Swapping side chains on a minibinder for a Malaciobacter mytili glycosyl transferase

The target is a glycosyl transferase family 1 domain-containing protein from Malaciobacter mytili, possibly just one domain of it.

Target sequence: MNSENKIIFFTAKNFKTSGIKEFIDIISNINYKNIQVIIAGDNKQITALKFQVSKLAIKDKILFLEDYKQLDKLYYLADIFILPTHSSAFATNILKAMFAKCAVFISSYSSAREVVDVFSTMNTPSDGSTVFKVDALLGRKEDLKLIKKQNKQAAEEFTLDKSLEKMHTLIQSV

Starting minibinder: MTKEELKKLSNAELVEYLMKIFGEDKSLDDITDEESDAIRDVYSENPEPIQAFLEKLKEEQEKN

Here is the predicted structure of the unmutated complex.
């Protein structure tokens, strides 16, 4: 039935404020079996996380990449990027994932929620509906393909709009 | 490379191809949507080569 292999990705500069705990909870509760999880970040946070998940069954599905310099390329391998951030900052990582044709999930706490649709928005970092939404995408190849295409388009449109606004502002300030 | 071209590579050849793309020798601009889609499709059908690539990538980072 669902024999397809999928990749779920998390990366952040600060794991705690970006919701690593909530990310681990999500991937631990997914029913879809054929997943590879990639978690990338600095050495100290990766080392601590390895210790924290050492007794969890999900650890066997996680590949940890520490201090990998080409992080932006990993979005092009992943199918789903999940960022349950506690921060209100604009999470540019969401745009990077969307440009690379990932499905995404971001908490509504972040101002970057403005670039995603409601399906891709977590009401809080611990939004319980996220597990079911992720499971649904993993098992529905055509829905996943469609949301990936839509995300690329939305990121392109958002980036163009911001470039035009900046150019307009510069012109008016002369 | 297309999905069909990638599927003809041995596992070792595919790992070397991926190390070339994801290694420091290539810029991000070298990964096209078509190439990314092809790589994802290969992994979707057969995880071994991509998993081997990921383990090699991990080993390279741990050496540095």
């Amino acid at each position: 039935m669902n024999s397809e292999n999928k990749i779920i990705f998390f990366t952040a500069k600060n794991f705690k404020t970006s919701g690593i705990k909530e990310f681990i909870d999500i991937i631990s509760n997914i029913n879809y079996k054929n997943i590879q999880v990639i978690i990338a970040g600095d050495n100290k946070q990766i080392t601590a996380l390895k210790f924290q998940v050492s007794k969890l069954a999900i650890k066997d599905k996680i590949l940890f990449l520490e201090d990998y310099k080409q992080l932006d390329k990993l979005y092009y391998l992943a199918d789903i990027f999940i960022l349950p951030t506690h921060s209100s900052a604009f999470a540019t990582n969401i745009l990077k994932a969307m440009f690379a044709k990932c499905a995404v999930f971001i908490s509504s706490y972040s101002s970057a929620r403005e670039v995603v649709d409601v399906f891709s928005t977590m009401n809080t970092p611990s939004d319980g509906s996220t597990v079911f939404k992720v499971d649904a995408l993993l098992g529905r190849k055509e829905d996943l393909k469609l949301i990936k295409k839509q995300n690329k388009q939305a990121a392109e449109e958002f980036t163009l709009d911001k470039s035009l606004e900046k150019m307009h502002t510069l012109i008016q300030s002369v | 490379m297309t999905k069909e071209e990638l599927k003809k590579l041995s596992n070792a050849e595919l790992v070397e191809y991926l190390m070339k793309i994801f290694g420091e020798d290539k810029s991000l601009d070298d990964i096209t949507d078509e190439e990314s889609d092809a790589i994802r499709d290969v992994y979707s059908e057969n995880p071994e080569p991509i998993q081997a690539f990921l383990e090699k990538l991990k080993e390279e980072q741990e050496k540095n």

All the structures and outcomes here come from computer predictions, not from laboratory measurements.

Problem: In the binder's fourth helix, Lys58 only grazes the target's Leu63, Phe64 and Leu65. What does K58P do?

Solution: The candidate is expected to be a weaker binder than the starting design. Pro58 does rest against Leu63 and Leu65, but proline lacks a backbone NH and may disrupt the helix.

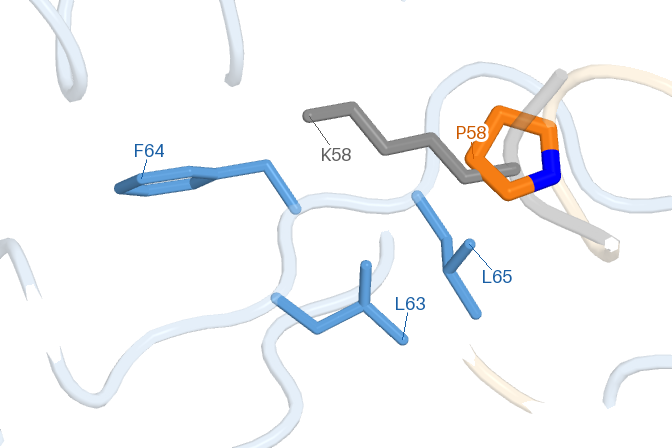
K58P near the target's Leu63, Phe64 and Leu65, with the old side chain in gray, the new one in orange and target residues in blue. The close-ups each come from a single predicted structure, whose polar contacts are dashed; a bond that most other predictions lack is treated as absent in the text.

Problem: The binder's loop residue Glu24 brushes the target's Gln70. In helix 3, Arg40 lies against the target's Tyr76 and hydrogen-bonds to the backbone of Tyr75, Tyr76, Ala78, Ala100 and Lys101, while Ser44 bonds to the target's Asn5. How do E24M, R40E and S44M fare together?

Solution: They are predicted to be very harmful. No reliable bound arrangement emerges, so there are no new contacts to inspect. Losing arginine's hydrogen bonds is a plausible cause, but the three swaps cannot be separated.

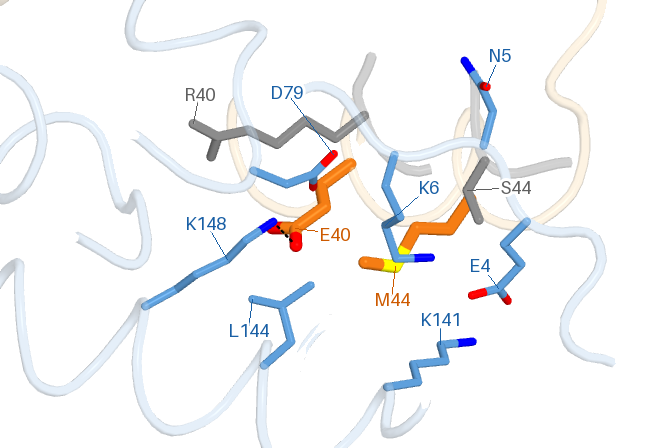
R40E and S44M, shown with target residues including Asn5, Asp79 and Lys148.

Problem: Leu28, in a binder loop, leans on the target's Lys73. What happens with L28F?

Solution: This swap is predicted to be harmless, with no real gain. Phe28 reaches the target's Asp72, Tyr76, Lys96 and Phe99 and makes a backbone hydrogen bond with Tyr76. The binder's Ile21 loses its bond to Lys73, however, which may cancel the benefit. Leucine stays.

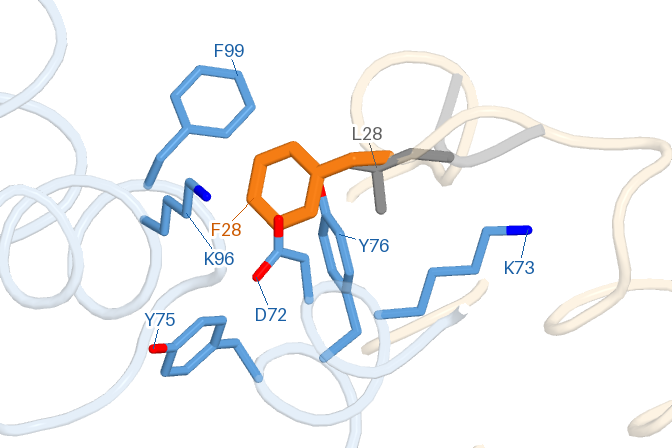
L28F among the target's Asp72, Lys73, Tyr76, Lys96 and Phe99.

Problem: Besides bonding to the target's backbone, the binder's Arg40 sits near a like charge, the target's Lys148. In helix 4, Glu55 skims the target's Leu63, and Glu62 is near another like charge, the target's Glu66. What comes of R40E, E55Q and E62R?

Solution: A much weaker binder is expected. Glu40 forms a salt bridge with Lys148, but gives up the backbone bonds and approaches the target's negative Asp79. Gln55 finds no lasting partner, Arg62 lands near the target's positive Lys50, and the binder's Ser36 lets go of Tyr76. The new salt bridge seems poor compensation, though no swap can be blamed alone.

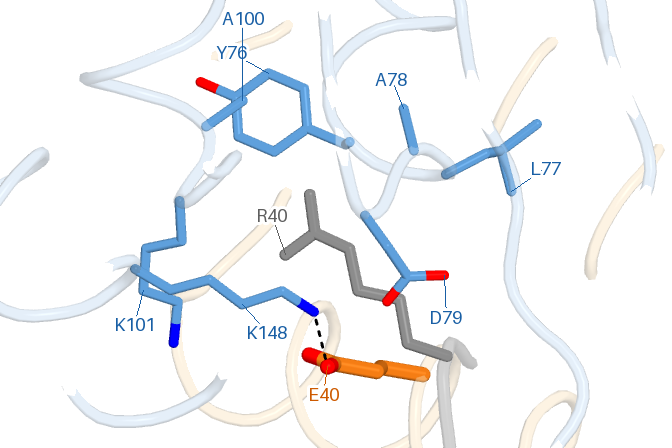
R40E with target residues including Tyr76, Asp79 and Lys148.

Problem: Tyr43, in binder helix 3, covers the target's Asn5, Lys6 and Ile7 and has a backbone hydrogen bond with Asn5. How does Y43T compare?

Solution: The swap is predicted to be harmful. Thr43 hardly reaches Asn5, and the binder's Leu54 slips off the target's Ile38, although its Ile50 picks up Ile7. Threonine branches close to the backbone, which may suit this helix poorly.

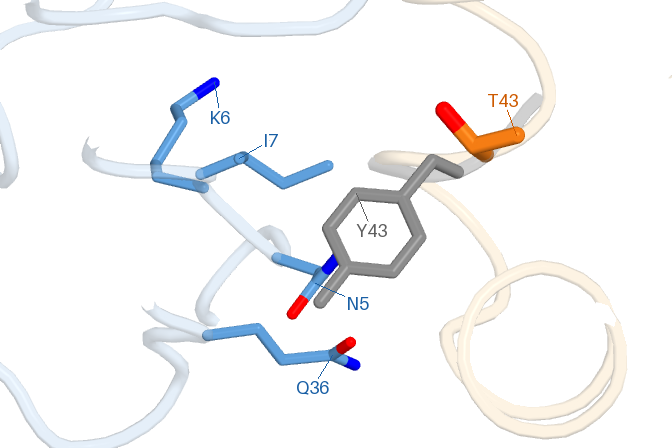
Y43T beside the target's Asn5, Lys6, Ile7 and Gln36.

Problem: Phe53, in binder helix 4, makes only slight contact with the target's Leu77. What is the effect of F53M?

Solution: This candidate is expected to be a stronger binder and becomes the best design so far. Met53 is just as marginal a contact, but the binder's Ile50 now meets Leu77 and its Leu54 meets Leu63. A flexible side chain may let these neighbors settle onto the hydrophobic surface.

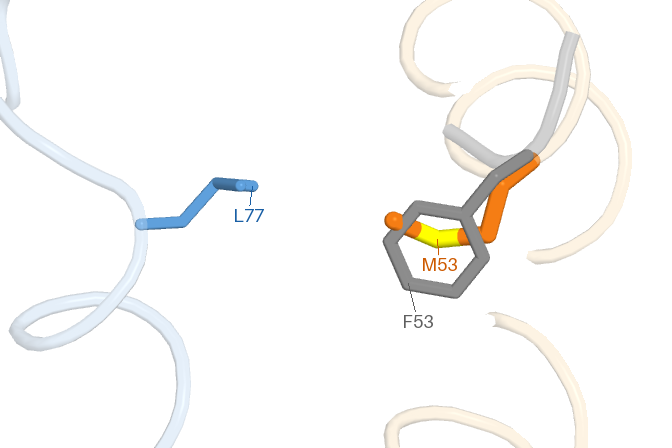
F53M near the target's Leu77.

Problem: With Met53 in place, the binder's Leu54 sits against the target's Ile38 and Leu63. What does L54H do?

Solution: It is predicted to be very harmful. His54 keeps Leu63 but loses Ile38, and the binder's Arg40 drops its bond to Lys101. Even with the binder's Leu57 gaining Leu65, a polar ring is probably a poor match for this greasy patch.

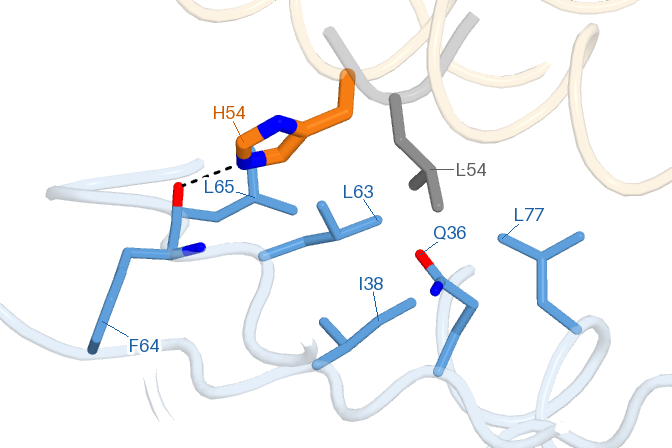
L54H with target residues including Ile38, Leu63 and Leu65.

Problem: The binder's Tyr43 still spans the target's Asn5, Lys6 and Ile7. How does Y43T fare alongside Met53?

Solution: Again, the expectation is a weaker binder. Thr43 only brushes Asn5. The binder's Ser44 gains contact with the target's Glu4 but loses a hydrogen bond to Asn5, and its Glu45 comes near the like-charged Glu4. That repulsion could add to threonine's awkwardness in a helix.

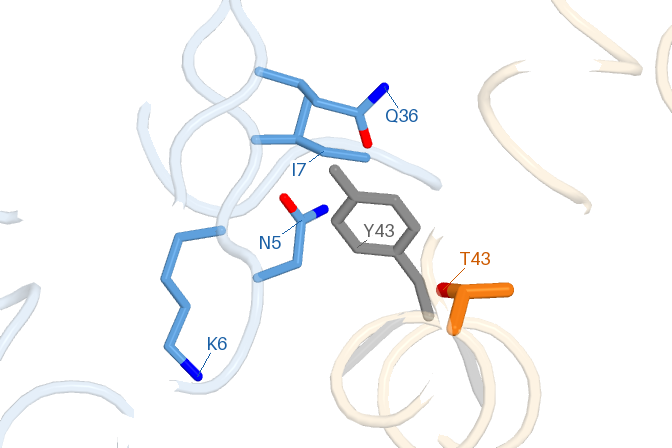
Y43T in the Met53 design, next to the target's Asn5, Lys6, Ile7 and Gln36.

Problem: The binder's Arg40 bonds to the target's backbone around Tyr76 and Ala100, close to the positive Lys148. What follows from R40I alone?

Solution: The prediction is that it is harmful. Ile40 merely skims the target's Tyr76 through Asp79 and Lys148, and the binder's Ile50 leaves Leu77. Isoleucine has no side-chain donors for backbone carbonyls, which likely outweighs any relief from charge repulsion.

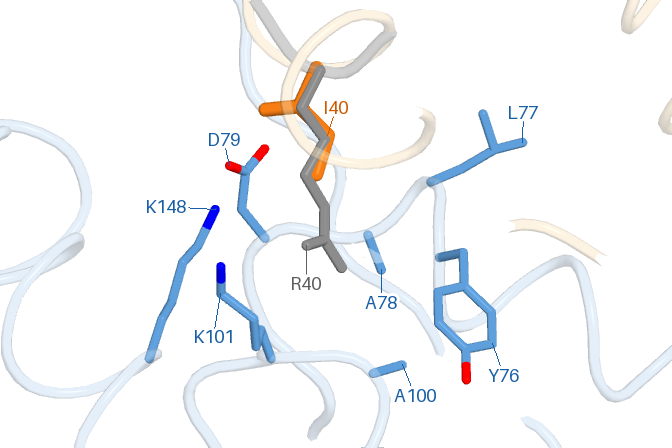
R40I with target residues including Tyr76, Asp79, Ala100 and Lys148.

Problem: Phe22, in binder helix 2, rests on the target's Lys73 and Leu77 and makes a backbone hydrogen bond with Tyr68. What about F22M?

Solution: The swap is predicted to be helpful, and this is now the best design so far. Met22 keeps those contacts and also nestles against Tyr68 and Leu74. In the adjoining binder loop, Gly23 and Lys26 gain backbone bonds with Lys73, and Leu28 reaches Asp72. An unbranched chain seems to fit more closely, enough to offset losing the binder's Arg40 bond to Lys101 and its Ile50 contact with Leu77.

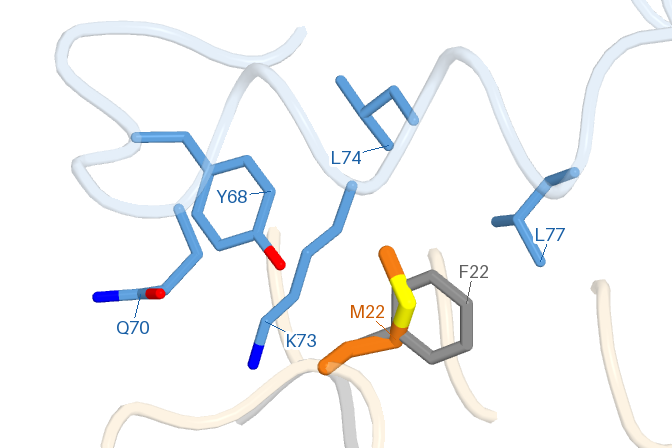
F22M among the target's Tyr68, Gln70, Lys73, Leu74 and Leu77.

Problem: The binder's Leu28 now touches the target's Asp72, Lys73 and Tyr76. How does L28Y do?

Solution: The candidate is expected to be a weaker binder. Tyr28 retains only a glancing contact with Lys73, and the binder's Lys26 loses its bond to that residue, despite small gains elsewhere. Since phenylalanine was tolerated earlier, ring size alone is an unlikely explanation. The hydroxyl, or the loop's closer fit with Met22, may be responsible.

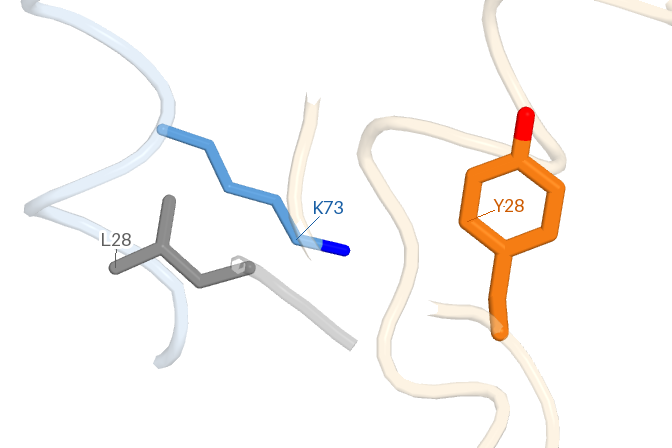
L28Y near the target's Lys73, with the old binder overlaid on the new pose.

Problem: In the Met22 design, the binder's Tyr43 still lies across the target's Asn5, Lys6 and Ile7. What does Y43N change?

Solution: It is predicted to be harmless but no improvement, so tyrosine stays. Asn43 trades the ring's contacts for a hydrogen bond to the target's Gln36. The binder's Arg40 regains Lys101, Ser44 meets Glu4 and Ile50 meets Ile7, while its Glu62 loses a salt bridge with Lys50. Apparently the ring is dispensable.

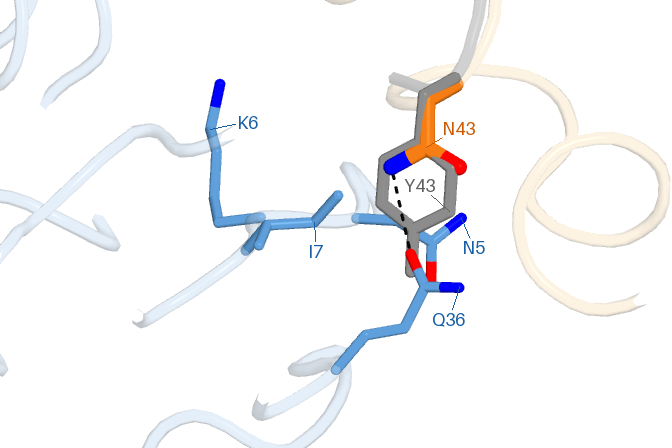
Y43N beside the target's Asn5, Lys6, Ile7 and Gln36.

Problem: The binder's loop residue Ser27 grazes the target's Lys73. Its Tyr43 covers Asn5 through Ile7, and its Glu45 brushes Asn5. What do S27Q, Y43S and E45T do together?

Solution: A stronger binder is expected, and all three swaps join the best design so far. Gln27 has no consistent target contact, Ser43 hardly meets Asn5, and Thr45 rests on the target's Glu4. The binder's Ser44 also touches Glu4 while losing a bond to Asn5, Arg40 recovers Lys101, and Ile50 returns to Leu77. Removing a negative charge near Glu4 may help, but the credit belongs to the set.

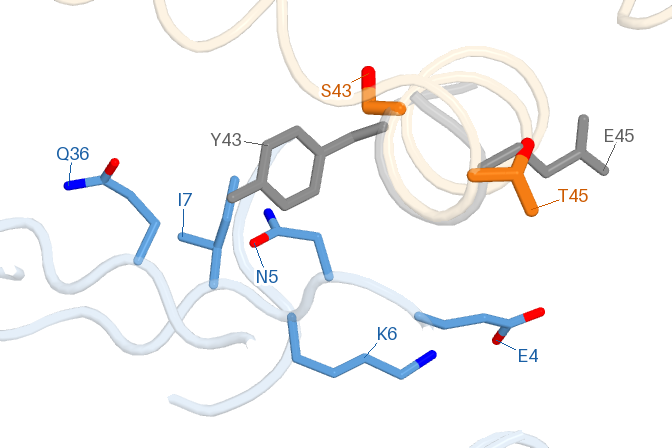
Y43S and E45T with the target's Glu4, Asn5, Lys6, Ile7 and Gln36.

Problem: Gln51, in binder helix 4, sits at the fringe of the target's Asn5 and Gln36. How does Q51M fare?

Solution: This one is predicted to be harmless, leaving things about level, and is not kept. Met51 lies against Gln36, but a nonpolar side chain probably gains little from that polar neighbor.

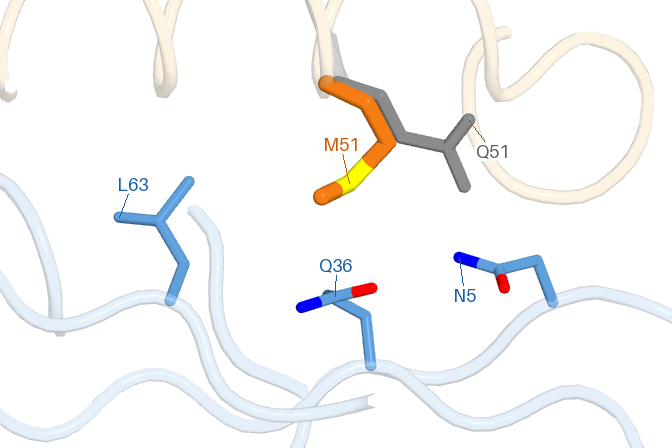
Q51M near the target's Asn5, Gln36 and Leu63.

Problem: The binder's Met22 contacts the target's Tyr68, Lys73, Leu74 and Leu77, with a backbone bond to Tyr68. What happens with M22L?

Solution: The result is expected to be a far weaker binder. Leu22 keeps Leu77 and makes a backbone bond with Lys73, but loses Tyr68 and Leu74. The binder's Ile31, Asp33 and Ser36 also lose packing against the target. Methionine and phenylalanine both extend farther, so leucine may be too short to seat the binder the same way.

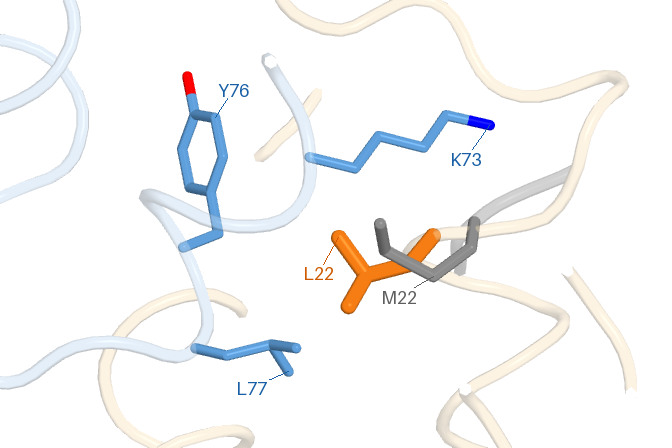
M22L near the target's Lys73, Tyr76 and Leu77, with the old binder overlaid on the new pose.

Problem: The binder's Ser44 touches the target's Glu4 and pairs backbone to backbone with Asn5. What is the effect of S44F?

Solution: The swap is predicted to be very harmful. Phe44 preserves the Asn5 bond but loses Glu4. The binder's Ile39, Met53 and Leu54 gather on Leu77, while its Met22 parts from Tyr68 and its Asp33 stops packing against Lys101. Such distant changes suggest that the bulky ring shifts the whole binder.

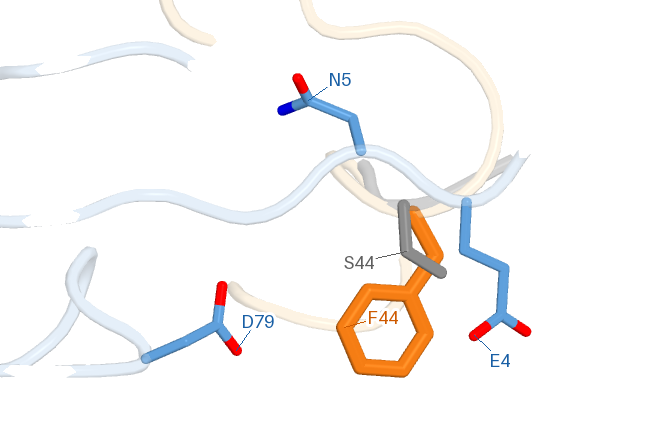
S44F with the target's Glu4, Asn5 and Asp79.

Problem: The binder's Arg40 is once more bonded to the backbone of the target's Tyr75, Tyr76, Ala78, Ala100 and Lys101. How does R40I do in this setting?

Solution: Here the candidate is expected to be a much weaker binder. Ile40 touches Leu77 but replaces none of the hydrogen bonds, and the binder's Ser36, Glu55 and Gln61 lose packing contacts. As before, hydrophobic contact seems unable to stand in for arginine's reach and donors.

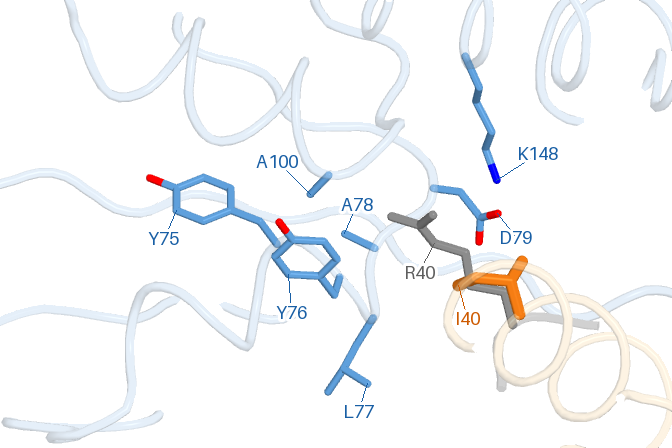
R40I among target residues including Tyr75, Tyr76, Leu77 and Ala100.

Problem: The binder's Leu54 still bridges the target's Ile38 and Leu63. What does L54M do?

Solution: It is predicted to be harmful. Met54 keeps Leu63 but exchanges Ile38 for Leu65. Some contacts appear elsewhere, but along helix 4, Glu55 leaves Leu63, Gln61 leaves Glu66, and Glu62 loses its salt bridge with Lys50. Histidine also lost Ile38, suggesting that leucine's shape matters as well as its hydrophobicity.

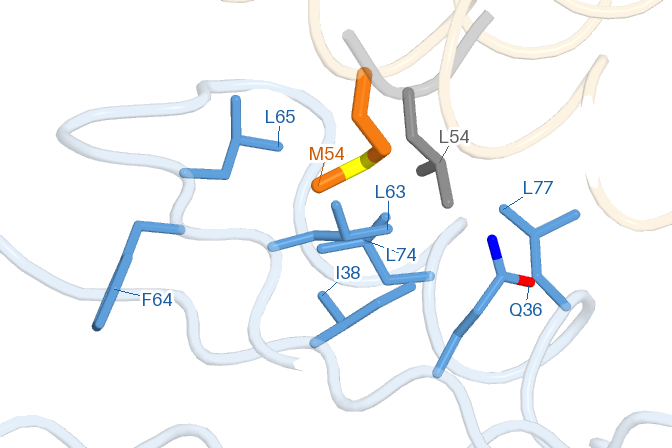
L54M with target residues including Ile38, Leu63 and Leu65.

The best design overall carries F22M, S27Q, Y43S, E45T and F53M. It is expected to be a much stronger binder than the start, and its interface is predicted with confidence.

Final minibinder: MTKEELKKLSNAELVEYLMKIMGEDKQLDDITDEESDAIRDVSSTNPEPIQAMLEKLKEEQEKN

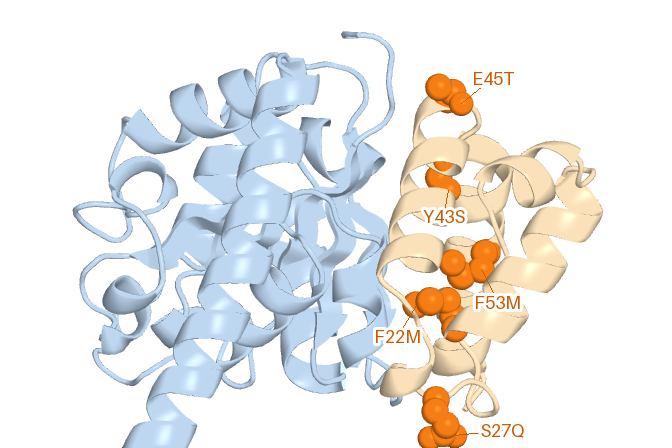
The whole final complex, with the target in pale blue, the binder in pale orange and the side chains that differ from the start as orange spheres.

For this target, the predictions favor arginine at binder position 40, bonding to the target's backbone around Tyr76 and Ala100 despite the nearby Lys148. They favor methionine at 22, against the target's Tyr68, Lys73, Leu74 and Leu77, with the neighboring backbone bonding to Lys73 and leucine at 28. Leucine at 54 best suits the target's Ile38 and Leu63, and methionine at 53 seems to help its neighbors pack. The binder's Asp33 and Asp37 supply salt bridges to Lys152 and Lys101, though neither is tested by a swap.

Near the target's Glu4 and Asn5, the predictions favor a small serine at binder position 44, and accept Ser43 and Thr45 as part of a combined change. They argue against replacing Arg40 with isoleucine or, in the combinations tried, glutamate. They also disfavor leucine at 22, tyrosine at 28, threonine at 43, a bulky side chain at 44, histidine or methionine at 54, and proline at 58.